Target, a serine acetyltransferase from Lactobacillales: MNNIYSDYYRMYGIDKLSLKHKMLPCTIAPQVRHFILIRKWQATNSKVKKKLLSFKMKHLKKESLVDILPQTKLGLGIYMFHTGIVVVNPNAVLGNNITLSPGVTIGKTVNKYTGFSEYPTIGNNVWIGSNAVIVGNVTIGDNVLIAANSFVTKDVPSDSIVLGNPAIIKSKKNATEGYINNPVKV

Starting design, a 68-residue minibinder: SDEGKSPAEMARLARMAMAGLRKQFRKQRRNGVSKKALFKEVAGNLAALERRFKNSAEFRAFMKKLRQ

The two are predicted to dock like this:
Amino acid sequence: MNNIYSDYYRMYGIDKLSLKHKMLPCTIAPQVRHFILIRKWQATNSKVKKKLLSFKMKHLKKESLVDILPQTKLGLGIYMFHTGIVVVNPNAVLGNNITLSPGVTIGKTVNKYTGFSEYPTIGNNVWIGSNAVIVGNVTIGDNVLIAANSFVTKDVPSDSIVLGNPAIIKSKKNATEGYINNPVKV
Amino acid sequence: SDEGKSPAEMARLARMAMAGLRKQFRKQRRNGVSKKALFKEVAGNLAALERRFKNSAEFRAFMKKLRQ
């Protein structure tokens, strides 16, 4: 599979552009088009091409509502089933096969004791529900289901369900089983 | 400001700062950031903490260990 289309695969279940999408690229969901640009940006060493891709993403952001800078450490196969504002701080680290629902914030805090800016690290096969907020020096493991409207400010072990504000963590083996559409093999 | 804080309060704040530093360094090292690069990135914050807790022998010992 070409890594440039790993996010496209999550949405459409095929690992190269369909004929429709080749002929009419504007018919690709705008959040998927945005991730294709992010992947192309990451794949090139050309400063000129990176600038052109960044300009395209800045313009597309008005439609895609994806607020994720292309230098962000992102695993393969990010899935967004609807458009909606999604904000990810560029210093966060995201694993493979993450699902990002509308309104999700993955953000910075400043530690009041150290003054350090702190950012989340998120593992693989994580499903993140609408309007969930994940901030600060948190590590989220693999196979974690984060319910809509959750406010996550503490570490979450692998195989968990997370809900509420403040967040409550419940153990569940393979919590995202059945939630991760078209997982990319990594 | 630290004006009016008891020695016990200052000791607690120093321990909270040490815990935060320990956790942050551990995470960044695990994420592949070299020790040299990490100290360079946080130099200003570390200097501020060293000034704030200059009278804490525990904090000074912690910083010595962290810098090793």
């Amino acid at each position: 599979m070409n890594n440039i289309y790993s996010d496209y695969y999550r949405m459409y279940g095929i690992d190269k552009l369909s004929l429709k999408h080749k002929m009419l690229p504007c018919t690709i969901a705008p959040q998927v088009r945005h991730f294709i640009l992010i992947r192309k940006w990451q794949a090139t060493n050309s400063k000129v091409k990176k600038k052109l891709l960044s300009f395209k993403m800045k313009h597309l952001k008005k439609e895609s509502l994806v607020d994720i800078l292309p230098q962000t450490k992102l695993g393969l196969g990010i899935y967004m089933f609807h458009t909606g504002i999604v904000v990810v701080n560029p210093n966060a680290v995201l694993g493979n096969n993450i699902t990002l629902s509308p309104g999700v914030t993955i953000g910075k805090t400043v530690n009041k004791y150290t003054g350090f800016s702190e950012y989340p690290t998120i593992g693989n096969n994580v499903w993140i529900g609408s309007n969930a907020v994940i901030v600060g020096n948190v590590t989220i493991g693999d196979n974690v289901l984060i319910a809509a409207n959750s406010f996550v400010t503490k570490d979450v072990p692998s195989d968990s369900i997370v809900l509420g504000n403040p967040a409550i963590i419940k153990s569940k083996k393979n919590a995202t089983e059945g939630y991760i559409n078209n997982p990319v093999k990594v | 400001s630290d004006e009016g804080k008891s020695p016990a309060e200052m000791a607690r704040l120093a321990r909270m700062a040490m815990a935060g530093l320990r956790k942050q360094f551990r995470k960044q090292r695990r994420n592949g950031v070299s020790k040299k690069a990490l100290f360079k990135e946080v130099a200003g914050n570390l200097a501020a903490l060293e000034r704030r807790f200059k009278n804490s022998a525990e904090f000074r010992a912690f910083m010595k260990k962290l810098r090793q």

The site centers on the target's aromatic residues Tyr113 and Phe116 and a polar patch around its Asn137. The binder's first helix runs across all of these, while its second helix lies against the target from Thr114 to Phe116. None of these binders has been made or tested, so the structures and binding effects are all predictions. Each design below makes one edit to the current lead, meaning the best binder so far, and is compared with it.

Leu49Phe changes a residue on the binder's second helix that rests against the target's Thr114. The edit is predicted to be strongly unfavorable for binding. The variant has no reliable position on the target, so its new contacts are unknown. A rigid phenyl ring may simply need more room than leucine occupies here.

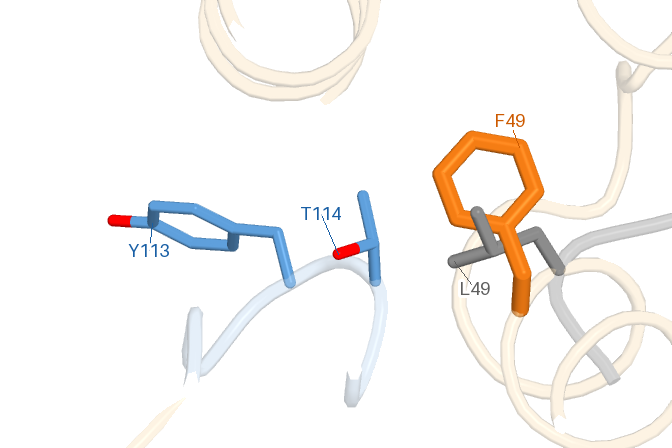
Leu49Phe beside Tyr113 and Thr114, with the old side chain in gray, the new one in orange and the target's residues in blue. Throughout, dashed lines are the polar contacts of just the one model drawn; some don't hold up in repeat predictions, and the text doesn't count them.

Lys27Glu reverses a charge on the first helix, where lysine hydrogen-bonds to the target's Thr121 and Asn137 and to the backbone of Tyr119 and Val138. This edit is expected to leave the binder holding the target far less tightly, and no dependable bound structure emerges. A likely reason is that lysine donates hydrogen bonds, whereas a charged glutamate only accepts them and would be a poor partner for backbone carbonyl oxygens.

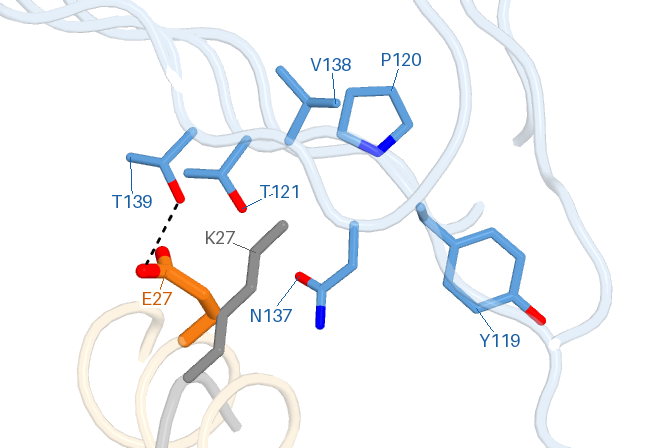
Lys27Glu among the target's Tyr119, Thr121, Asn137 and Val138.

Ala17Lys puts a long, charged side chain on the first helix, where alanine's methyl group touches the target's Tyr113. The predicted consequence is greatly weakened binding, and it is unclear how the variant would sit on the target. Alanine lets a helix come very close to its partner, and lysine probably cannot fit in the same space.

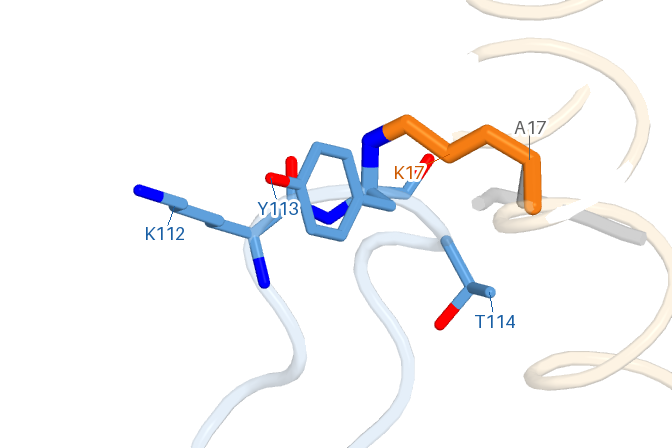
Ala17Lys next to the target's Lys112, Tyr113 and Thr114.

Phe25Ile replaces a first-helix ring that only grazes the target's Phe116. In this variant, computed recognition of the target is essentially intact. Ile25 makes no lasting contact with the target, although the binder's Asn31 picks up a hydrogen bond to the target's Thr121. The ring seems to contribute little to the interface, but with no clear gain the edit is not kept.

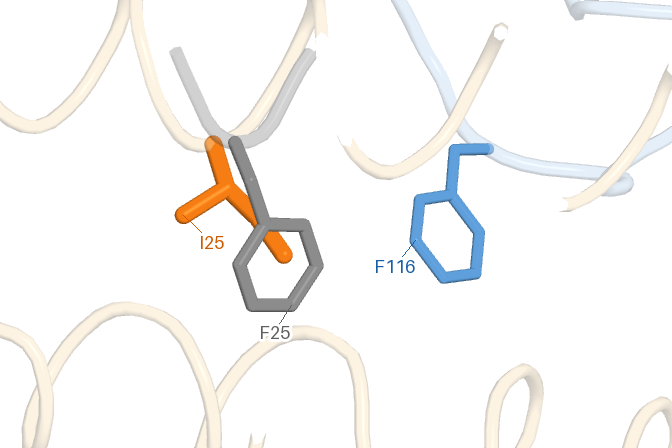
Phe25Ile and the target's Phe116.

Ala17Val adds two methyl groups to the alanine that sits against the target's Tyr113. The modelled effect on binding is unfavorable. Val17 still touches the tyrosine, but its branched side chain may crowd the ring, and valine is also less suited to a helix than alanine is. Together with the lysine result, this suggests a preference for a small residue here.

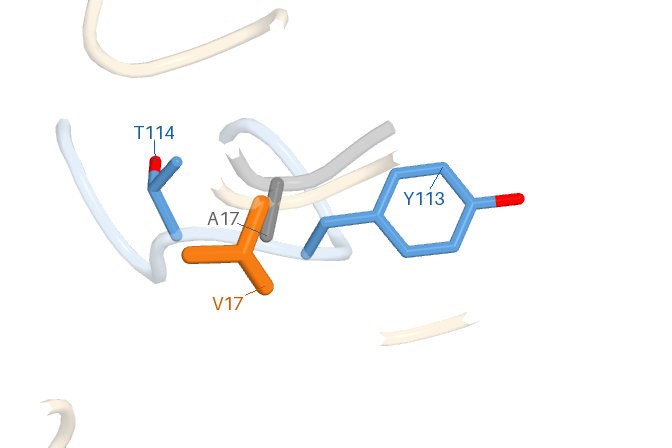
Ala17Val beside the target's Tyr113 and Thr114.

Leu46Tyr alters a second-helix leucine that makes only glancing contact with the target's Phe116. The prediction is that the binder holds on much less tightly, with no trustworthy arrangement of the complex. So light a contact does not explain so large a loss. Perhaps tyrosine's ring and hydroxyl disturb the packing between the binder's own helices.

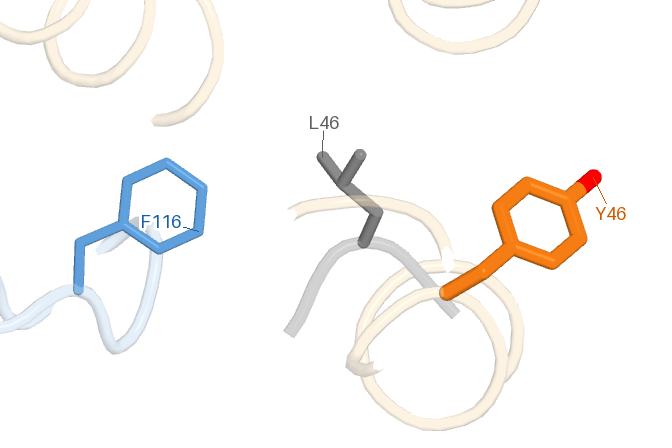
Leu46Tyr near the target's Phe116, with the variant laid onto the earlier design's pose.

Lys27Gln removes the charge from the side chain that hydrogen-bonds to the target's Thr121, Asn137 and the backbone of Tyr119 and Val138. The computed consequence is strengthened binding. Gln27 keeps all these partners, and the binder's Asn31 gains a hydrogen bond to Thr121. A neutral amide can still donate hydrogen bonds, and it probably costs less to take out of water than a charged amine does. This design becomes the current lead.

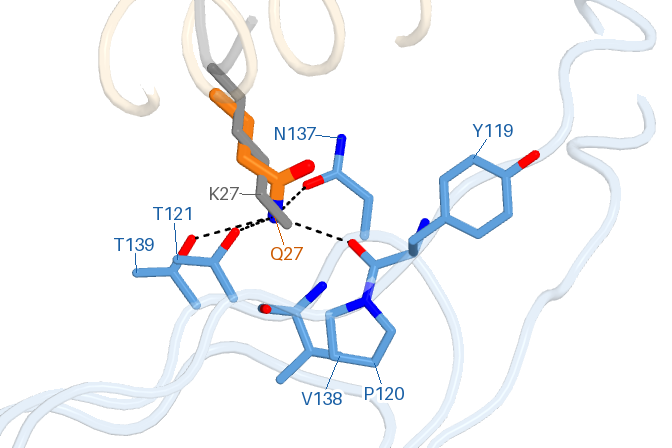
Lys27Gln among the target's Tyr119, Thr121, Asn137 and Val138.

Gln27Ile swaps that amide, bonded to the same target side chains and backbone, for a branched hydrocarbon. Recognition of the target is predicted to be poorer in this variant. Ile27 merely brushes the target's Thr121, Asn137 and Thr139. It appears to give up the hydrogen bonds without packing closely enough to compensate, so glutamine stays.

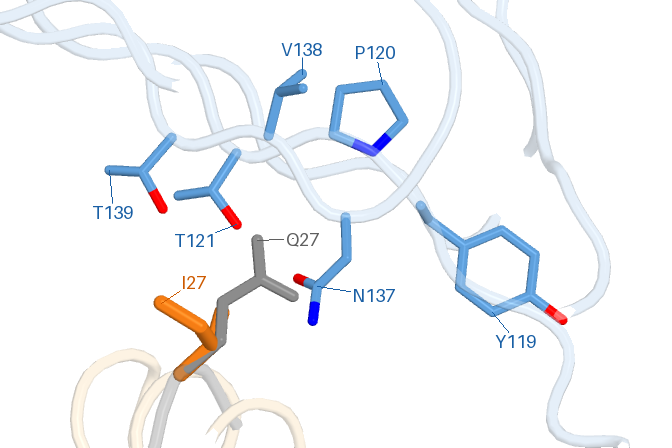
Gln27Ile with the target's Thr121, Asn137 and Thr139.

Lys23Gln neutralizes a first-helix lysine that forms a salt bridge with the target's Asp155, lies against Asn137 and hydrogen-bonds to that asparagine's backbone. The edit is computed to be highly unfavorable, and the variant cannot be placed on the target with any certainty. Glutamine is shorter and cannot form a salt bridge, which probably accounts for the loss. Unlike the original Lys27, this lysine has an acidic partner for its charge.

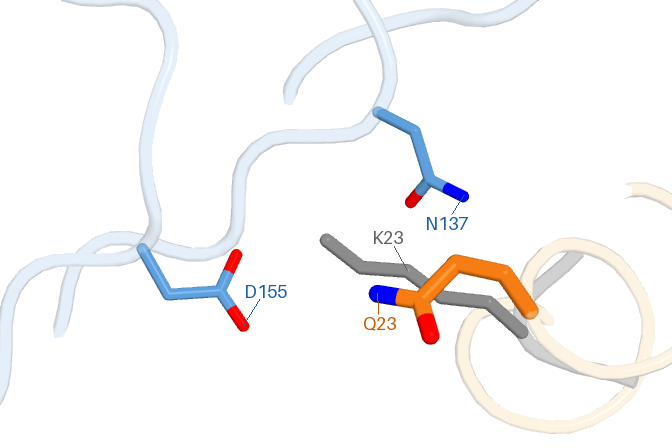
Lys23Gln beside the target's Asn137 and Asp155.

Arg52Asp reverses a charge on the second helix, at an arginine that just reaches the target's Tyr113. The binder is expected to grip the target far more loosely, and its bound position is uncertain. The arginine's faint contact offers little explanation. Aspartate is a poor helix former, so the cause could lie in the binder's fold as well as in the change of charge.

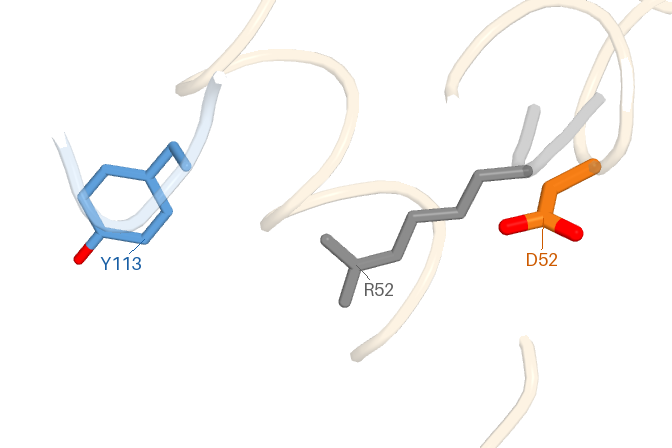
Arg52Asp near the target's Tyr113, with the variant superimposed on the earlier design's pose.

Gln27Thr shortens the side chain that reaches the target's Thr121, Asn137 and the backbone of Tyr119 and Val138. The predicted result is stronger binding. Thr27 keeps only Asn137 as a hydrogen-bond partner, but now also nestles against it. With a hydroxyl and a methyl close to the helix, threonine may offer a snug fit that outweighs the wider network of a flexible glutamine. Thr27 goes into the current lead.

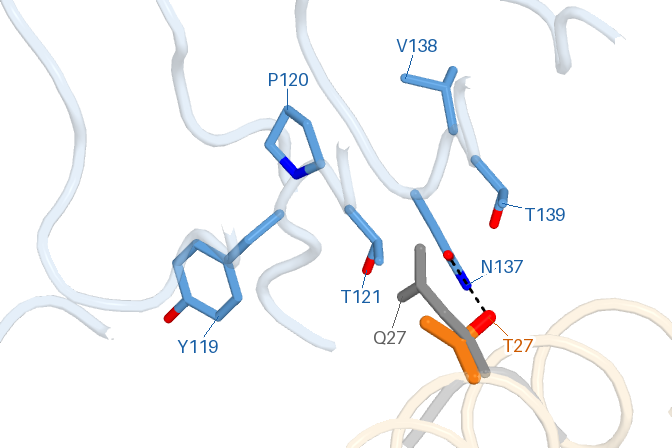
Gln27Thr among the target's Tyr119, Thr121, Asn137 and Val138.

Met16Phe introduces a ring on the first helix, where methionine leans on the target's Tyr113. The variant's modelled recognition of the target is poorer. Phe16 still lies against the tyrosine, so the contacts alone do not explain the drop. Flexible methionine may follow the tyrosine's surface better than a rigid ring can, and it remains in the current lead.

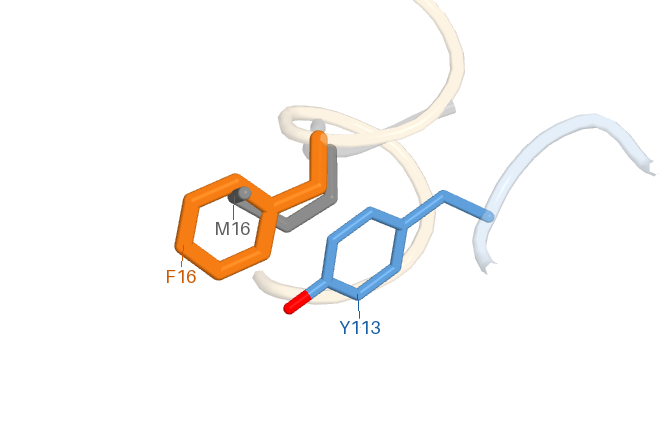
Met16Phe and the target's Tyr113.

Thr27Asn puts a short amide in place of the threonine that both touches and hydrogen-bonds to the target's Asn137. The predicted effect is very unfavorable. Asn27 retains a hydrogen bond to Asn137 but loses the close packing. It seems to have neither threonine's shape nor glutamine's reach to the target's backbone, so being neutral and polar is not enough here.

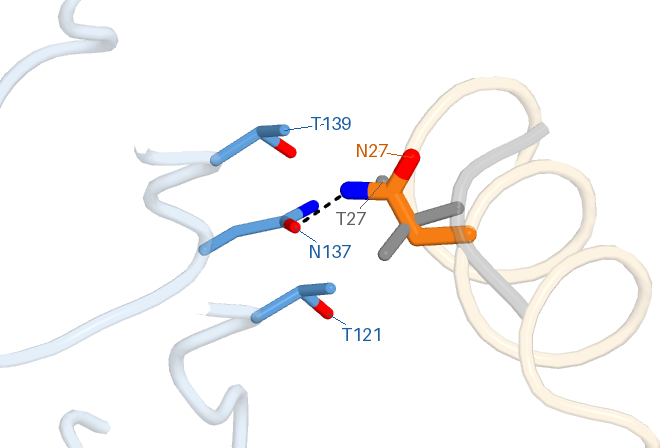
Thr27Asn beside the target's Thr121, Asn137 and Thr139.

Gln24His changes a first-helix glutamine that rests on the target's Phe116 and hydrogen-bonds to Asn137 and the backbone of Ser117. The edit is expected to leave the binder holding the target more tightly. His24 loses those hydrogen bonds and keeps the contact with Phe116. A flat aromatic ring probably suits the phenylalanine well enough to repay the loss. His24 joins Thr27 in the current lead.

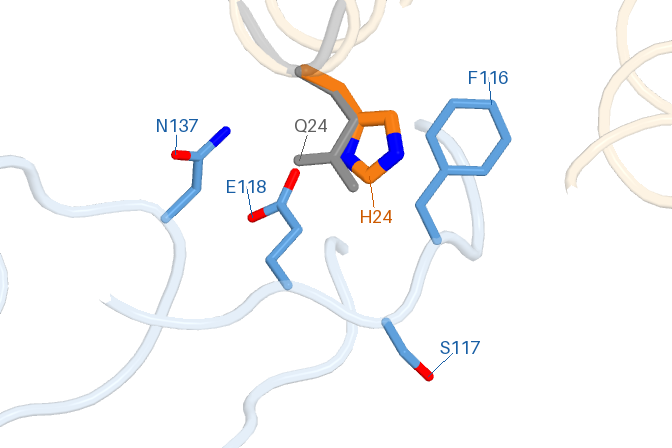
Gln24His with the target's Phe116, Ser117, Glu118 and Asn137.

His24Phe exchanges the polar ring that lies against the target's Phe116 for a purely hydrocarbon one. The computed consequence is preserved binding. Phe24 meets Phe116 too, which suggests that having a ring matters more here than having histidine's nitrogens. With little to separate the two, the current lead keeps histidine.

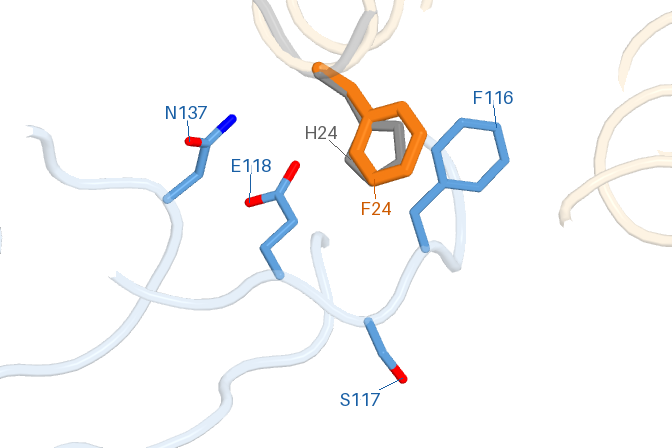
His24Phe near the target's Phe116, Ser117, Glu118 and Asn137.

Leu21Ile moves the branch point of a first-helix side chain that presses on the target's Phe116. In this variant, recognition of the target is predicted to be better. Ile21 touches the same ring, so the contacts give no clear reason. Since size and hydrophobicity hardly change, a closer match in shape is the likeliest cause. The edit is kept.

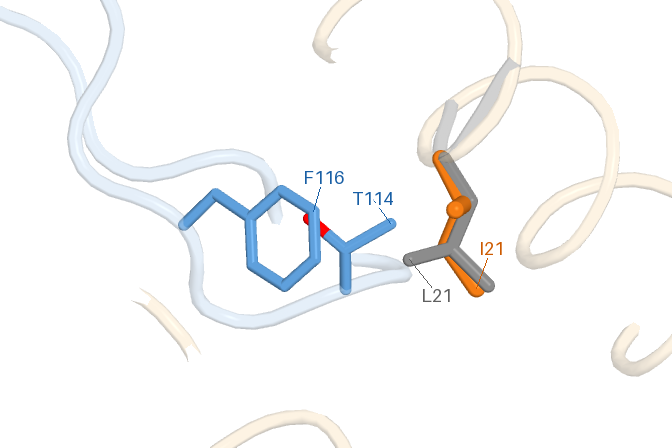
Leu21Ile beside the target's Thr114 and Phe116.

The best design overall is Leu21Ile + Gln24His + Lys27Thr, which has a confidently modelled interface and is predicted to bind far better than the starting design.

Its sequence: SDEGKSPAEMARLARMAMAGIRKHFRTQRRNGVSKKALFKEVAGNLAALERRFKNSAEFRAFMKKLRQ

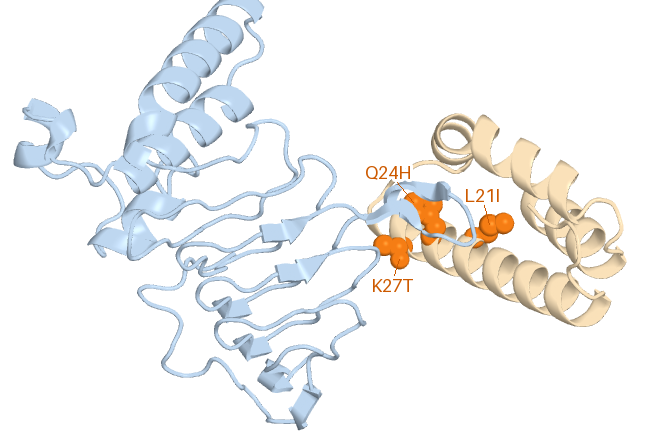
The whole final complex, with the target in pale blue, the binder in pale orange and the side chains of Leu21Ile + Gln24His + Lys27Thr as orange spheres.

The predictions favor a binder that fits closely around the target's aromatic residues. The target's Phe116 is met by the binder's Ile21, His24, Val42, Asn45 and Leu46, with isoleucine preferred to leucine at position 21 and a ring, either histidine or phenylalanine, favored at 24. The target's Tyr113 rests against the binder's Leu13 and a flexible Met16, with a small alanine preferred nearby at 17. Between those rings, the binder's Leu49 covers the target's Thr114, and the binder's Asn45 hydrogen-bonds to the backbone of the target's Gly115.

At the polar patch, the predictions favor lysine at binder position 23 to pair with the target's Asp155, and threonine at 27 to both bond with and pack against the target's Asn137. The binder's Asn31 extends the interface to the target's Lys73, Val93 and Thr121. They disfavor aromatic replacements at binder positions 16, 46 and 49, larger side chains at 17, loss of the charge at 23 and aspartate at 52. At 27, they argue against an acid, a pure hydrocarbon or a short amide that keeps the hydrogen bond without the close fit.